The binder covers a mostly helical surface of its target, a DUF1844 domain-containing protein from Actinomycetota. Leucines, valines and small residues line this surface, with histidines and charged side chains around them and an acidic loop at one edge.

Target sequence: MSGTSSDEARDIAEVPAVEVINTVAVHLLSAAAVKCGLADDPESQLDLDEARKLINALAGLVTASAPELGDHHARALRDGLRTVQLAFREASHFPDEPGKGPGEKWTGPVN

Starting minibinder, 77 residues: ERGEREREREREEREERERERLLAIASTIIRLFLPPPHSIPSAEALARIYPTYFPYHERFRRKLLRVVREVERERER

Predicted starting complex, target first:
């Protein structure tokens, strides 16, 4: 029971579901931002195929989770999602048609 | 020389958009983990959030903090 060098991370059993969802959403958001070229080394990190996967996953998560998150958190996540959708479009040499970009089957065209 | 000014303007516009997007992302992260009065990005708030929740985001964390600190300095002038 005792005697192991502990990493004092919280037990997942003690983490509220909304916090778990928000944490996962930020992982997706941050990775998508990096793959869209928003990090310090965009030339080596830009990868729009990967960004599309991450943005699609984030959009689905936000859409499915919004009723459970409440208005404050859902609005924050939608703002973040829009931000990476716009960054994706700007990074694309051949942008998708409106409504066809990543996440847009959930959000509609991004403006 | 005319072409050089246009390319410089385009670069400045891209940098401004990048900065705005990074601030929006920072705002999203803060709004998800702190109460509503913390909707304005601050370096202190991000620094508290990142070690607890996102230890593997080293480069992106540093990028966000740099941008937010830069804006904080501009606001204090």
């Amino acid at each position: 029971m005792s005697g192991t060098s502990s990493d004092e991370a919280r037990d997942i059993a003690e983490v509220p579901a909304v916090e778990v969802i928000n944490t996962v959403a930020v992982h997706l958001l941050s990775a998508a931002a990096v793959k869209c070229g928003l990090a310090d080394d965009p030339e080596s990190q830009l990868d729009l195929d990967e960004a599309r996967k991450l943005i699609n996953a984030l959009a689905g998560l936000v859409t499915a989770s919004a009723p459970e998150l409440g208005d404050h958190h859902a609005r924050a996540l939608r703002d973040g999602l829009r931000t990476v959708q716009l960054a994706f479009r700007e990074a694309s040499h051949f942008p998708d048609e409106p409504g066809k970009g990543p996440g847009e089957k959930w959000t509609g065209p991004v403006n | 020389e005319r072409g050089e000014r246009e390319r410089e303007r385009e670069r400045e516009e891209r940098e401004e958009r990048e900065r705005e997007r990074l601030l929006a992302i920072a705002s999203t992260i803060i709004r998800l983990f702190l109460p509503p009065p913390h909707s304005i990005p601050s370096a202190e708030a991000l620094a508290r959030i990142y070690p607890t929740y996102f230890p593997y985001h080293e480069r992106f964390r540093r990028k966000l903090l740099r941008v937010v600190r830069e804006v904080e300095r501009e606001r204090e002038r």

All structures and binding effects here come from prediction, not from laboratory experiments. Each mutant is made from the best binder so far, called the parent, and compared with it.

## Mutant 1: R21Q

Arg21, in the binder's first helix, lies against target Leu38, Thr83, Leu86 and Ala87 and forms a salt bridge with Glu90. The R21Q mutant is predicted to associate about as readily as the parent, which stays. Glutamine keeps the Leu38 and Thr83 contacts and hydrogen-bonds to Glu90, so a neutral polar group seems sufficient.

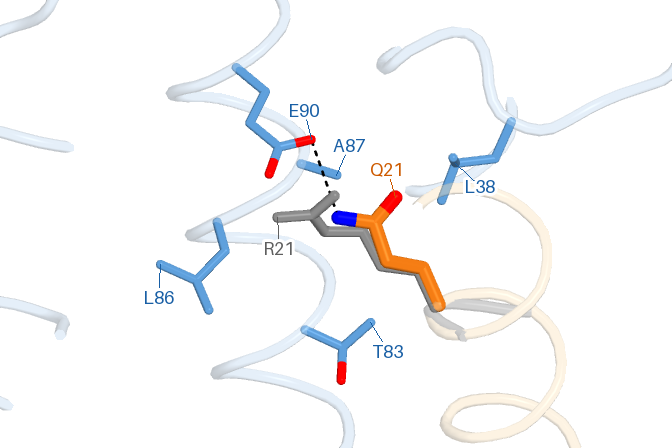
R21Q beside target Leu38, Thr83, Leu86, Ala87 and Glu90, with the old side chain gray, the new one orange and target residues blue. These views use one predicted model apiece and draw its polar contacts as dashes; some don't hold up in repeat predictions, and the text doesn't count them.

## Mutant 2: R17L and A47E

The binder's Arg17, a turn earlier, also pairs with target Glu90, while its second-helix Ala47 has no lasting contact. Together, R17L and A47E leave a stronger predicted binder, which becomes the parent. Leu17 rests against Glu90 without the salt bridge, and Glu47 stays off the target. These contacts do not explain the gain.

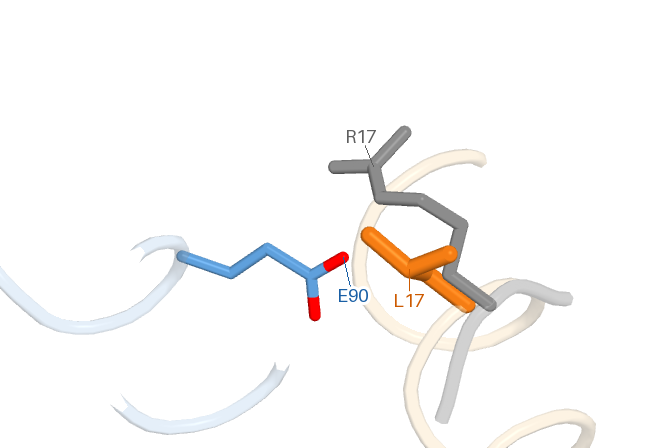
R17L beside target Glu90.

## Mutant 3: L32Q and F54T

The binder's first-helix Leu32 nestles among target Asn22, His73, Ala76 and Leu77, and its loop residue Phe54 covers target Thr23, Val26 and His27. In the model, this mutant engages less strongly than the parent and is dropped.

Gln32 hydrogen-bonds to His73 and reaches Val26 but loses Ala76, while Thr54 retains only His27. Binder Phe33 also shifts from target Asn22 and Thr23 to Val26. Reduced hydrophobic coverage at either mutated position could be responsible.

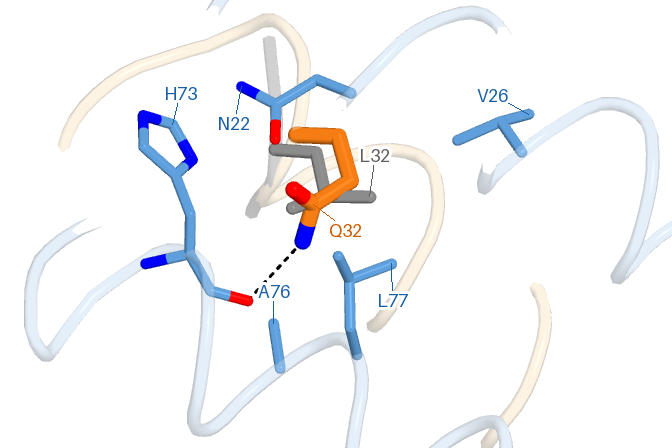
L32Q among target Asn22, Val26, His73, Ala76 and Leu77.

## Mutant 4: E58K

Glu58, in the binder's third helix, has no regular partner on the target. Once E58K is in the sequence, predicted affinity is higher, and the mutation is kept. Lys58 finds no partner either, and binder Lys63 loses its salt bridge to target Asp40. Added positive charge may suit the target's acidic loop, though no direct contact shows this.

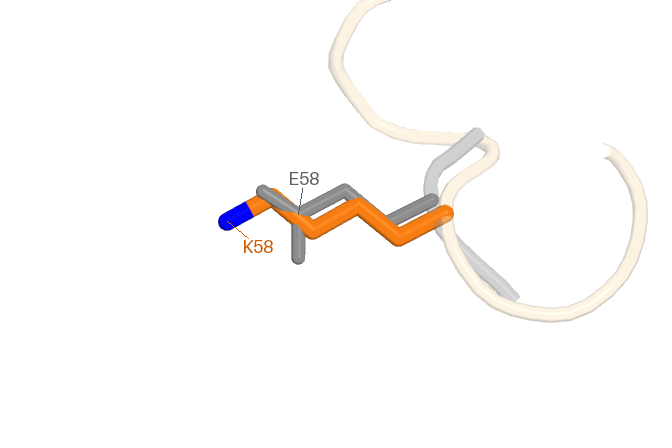
E58K, with no target residue close enough to draw.

## Mutant 5: G3S and Y56G

Binder Gly3 and Tyr56 are loop residues that make no consistent contact with the target. The mutant is expected to associate more readily than the parent and replaces it. Neither new residue joins the interface, and binder Tyr53 loses its hydrogen bond to target Glu19, so the improvement has no evident cause.

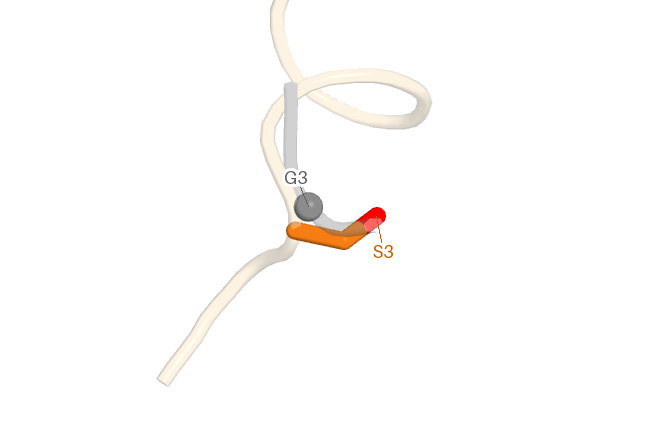
G3S, with no target residue within drawing range.

## Mutant 6: L17R and I40V

The binder's Leu17 leans on target Glu90, and its Ile40 occupies a loop outside the interface. L17R and I40V leave an about equally good binder in the prediction, so the parent stays. Arg17 restores the salt bridge, whose benefit may be offset by the cost of drawing both charges out of water.

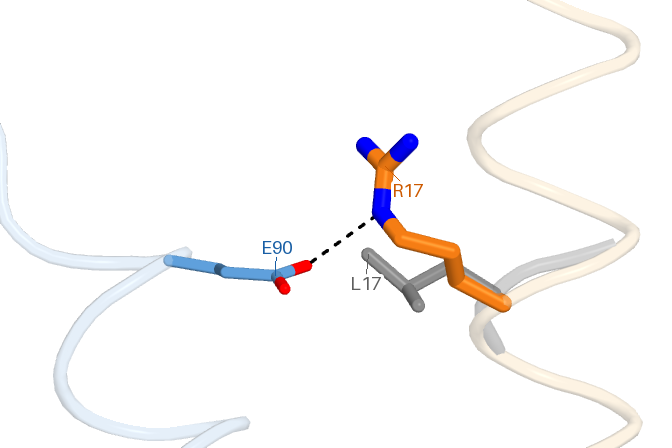
L17R beside target Glu90.

## Mutant 7: I40V

Here binder Ile40, which has no steady contact, changes alone. The mutant is modelled to engage about as strongly as the parent and is not kept. Val40 also stays off the target. This suggests that it was not masking an effect of L17R in the previous mutant.

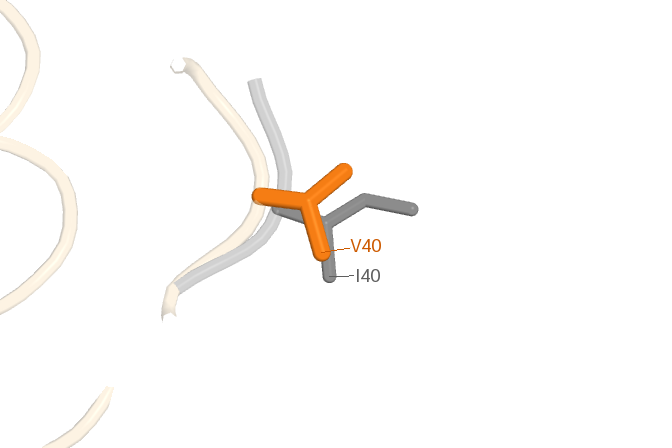
I40V, with no target residue near enough to show.

## Mutant 8: A24S and Y53I

The binder's first-helix Ala24 meets target Thr83, and its second-helix Tyr53 lies against target Glu19. With A24S and Y53I in place, computed affinity is far lower, and both are discarded.

Ser24 still meets Thr83, but Ile53 only grazes target Thr23 and His27, and binder Phe33 loses Thr23. Isoleucine may lack the ring's reach, or serine's hydroxyl may be costly to bury. The pair does not separate these possibilities.

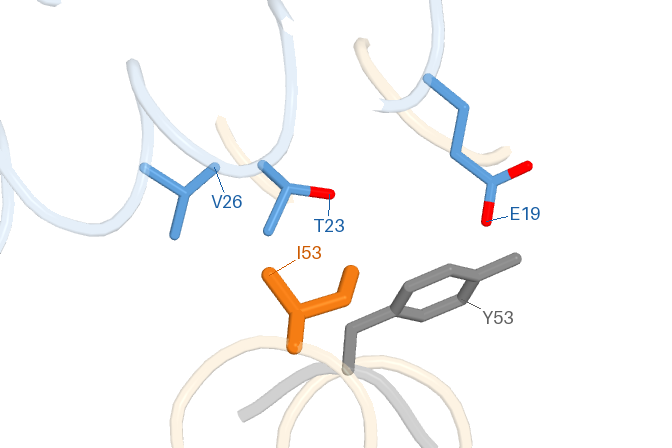
Y53I near target Glu19, Thr23 and Val26.

## Mutant 9: E18S and F60Y

The binder's first-helix Glu18 touches target Leu38, and its third-helix Phe60 sits on target Ser30, Ala33 and Val34. The mutant is predicted to associate far less readily than the parent and is dropped.

Ser18 scarcely reaches Leu38, Tyr60 keeps the same neighbours, and binder Arg59 gains a salt bridge to target Asp40. Tyrosine's hydroxyl may suit this largely nonpolar patch poorly, although E18S could contribute.

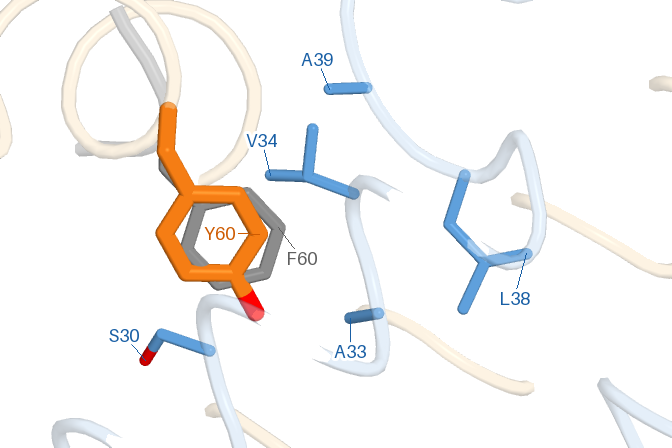
F60Y with target Ser30, Ala33, Val34, Leu38 and Ala39.

## Mutant 10: E18M

Binder Glu18, next to target Leu38, now changes alone. E18M leaves a binder of similar predicted strength, and the parent stands. Methionine keeps the contact, and binder Lys63 regains its salt bridge with target Asp40. A more hydrophobic partner for Leu38 apparently adds little.

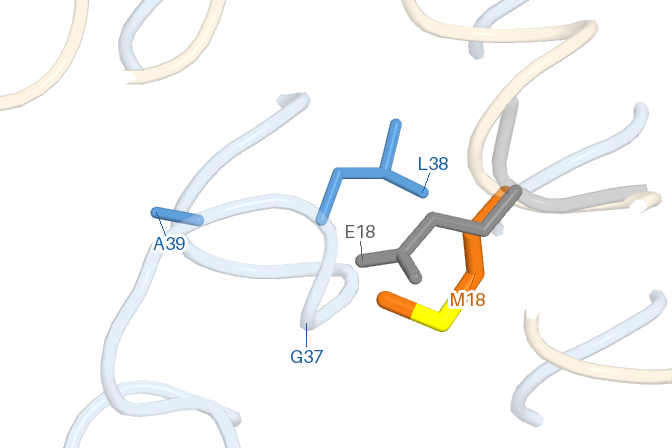
E18M beside target Gly37, Leu38 and Ala39.

## Mutant 11: L17R and V71A

The binder's Leu17 contacts target Glu90, whereas its third-helix Val71 lies outside the interface. The mutant is computed to engage about as strongly as the parent, which remains. Arg17 pairs with Glu90, Ala71 makes no lasting contact, and binder Arg21 trades target Leu38 for Ala87. Again the extra salt bridge seems to bring no net benefit.

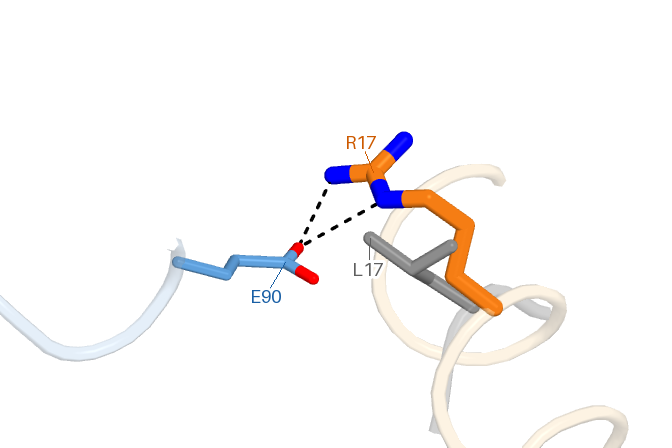
L17R next to target Glu90.

## Mutant 12: L32P and K63R

The binder's Leu32 fits between target Asn22, His73, Ala76 and Leu77, and its third-helix Lys63 touches target Ala39. Once L32P and K63R are present, predicted affinity is much lower, and neither is kept.

Pro32 loses Asn22 and Leu77, and binder Phe33 and Pro36 lose their contacts too. Arg63 adds target Asp40, and binder Tyr50 hydrogen-bonds to target Ser30. Proline is the likelier cause, being short and unable to donate a helical backbone hydrogen bond, but it is not tested alone.

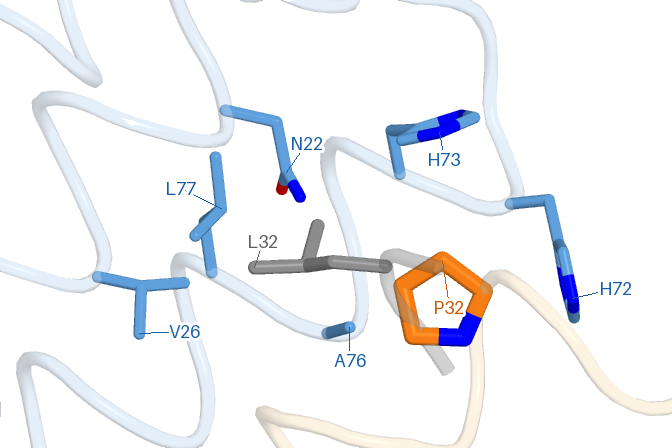
L32P among target Asn22, Val26, His72, His73, Ala76 and Leu77.

## Mutant 13: L17H and L32H

Histidine replaces two binder leucines: Leu17 beside target Glu90, and Leu32 in its pocket around target Ala76. The pair leaves a far weaker predicted binder and is discarded.

His17 only brushes Glu90. His32 hydrogen-bonds to target Asn22 but loses Ala76, echoing glutamine's exchange of packing for polar contact. The pocket probably prefers leucine, though each replacement comes with a second mutation.

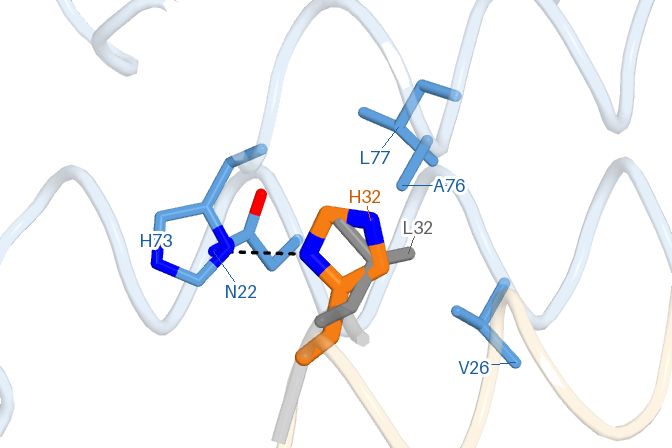
L32H among target Asn22, Val26, His73, Ala76 and Leu77.

## Mutant 14: E18K

This mutation reverses the charge of binder Glu18, against target Leu38. The mutant is expected to engage about as strongly as the parent, which is retained. Lysine keeps the contact, and binder Lys63 again pairs with target Asp40. Charge at position 18 seems unimportant.

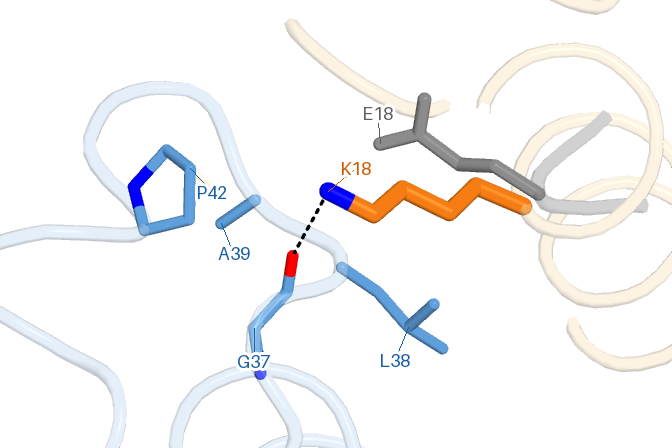
E18K near target Gly37, Leu38, Ala39 and Pro42.

## Mutant 15: R48S

Arg48, in the binder's second helix, has no stable target contact. With R48S in the sequence, modelled affinity is essentially unchanged, and the parent stays. Serine also remains outside the interface, which probably explains the tolerance.

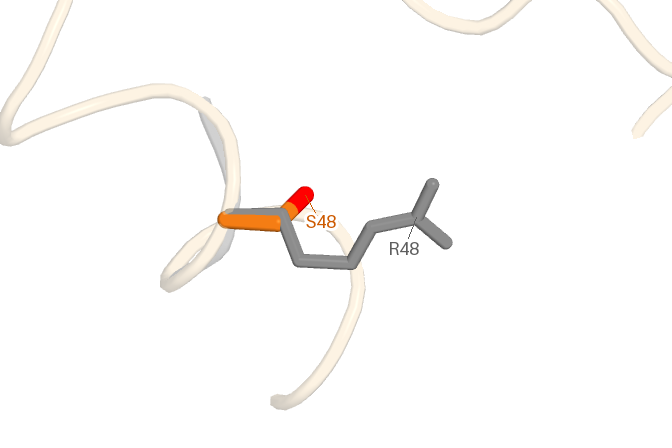
R48S, with no target residue close enough to appear.

## Mutant 16: R14S and E18D

In the binder's first helix, Arg14 has no steady partner and Glu18 touches target Leu38. The mutant is predicted to associate about as readily as the parent and is not adopted. Ser14 stays off the target, and the shorter Asp18 still reaches Leu38, which may be all that is needed. Binder Lys63 regains its salt bridge to target Asp40.

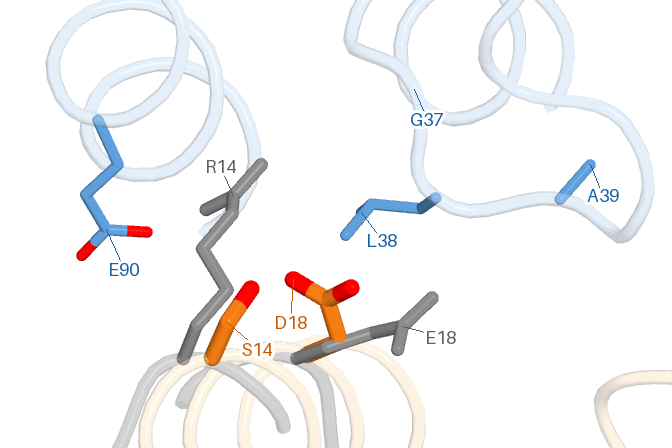
E18D and R14S with target Gly37, Leu38, Ala39 and Glu90.

## The final design and what the target favors

The best design is mutant 5, carrying G3S, R17L, A47E, Y56G and E58K. It is predicted to bind far better than the starting design, with a confidently modelled interface.

Final sequence: ERSEREREREREEREELERERLLAIASTIIRLFLPPPHSIPSAEALERIYPTYFPGHKRFRRKLLRVVREVERERER

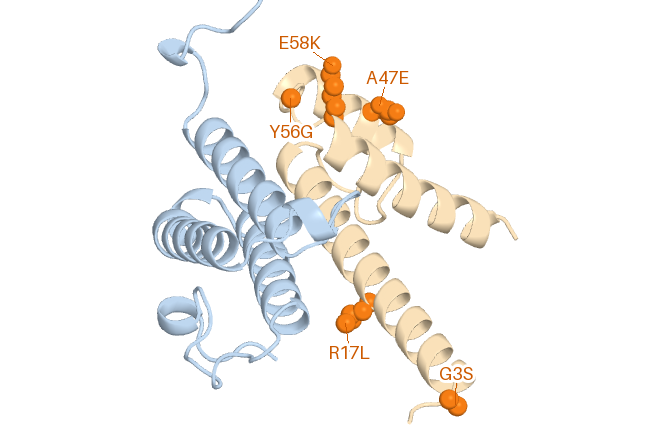
The final complex, with the target pale blue, the binder pale orange and side chains that differ from the start as orange spheres.

Of the retained mutations, only R17L touches the target, and reversing it alongside other mutations changes little. The gains therefore seem to arise outside the direct contacts, for reasons that remain unclear.

The predictions favor preserving a nonpolar centre. Binder Ala24, Ile25, Ile29, Leu32 and Phe33 lie along the target's helices, joined by the aromatic rings of Tyr53, Phe54 and Phe60. Polar anchors, untested by mutation, accompany them: binder Thr28 hydrogen-bonds to the target backbone, Arg31 pairs with target Asp79, and His57 bonds to target His27.

The binder's edge is more permissive, accepting leucine or arginine at 17, glutamate, aspartate, methionine or lysine at 18, and arginine or glutamine at 21. Extra salt bridges at the rim show no clear predicted benefit. On the evidence of paired mutations, the predictions favor alanine at 24, leucine at 32, aromatic rings at 53 and 54, and phenylalanine at 60. They argue against shrinking those rings, adding polar groups to the centre, or putting proline at 32.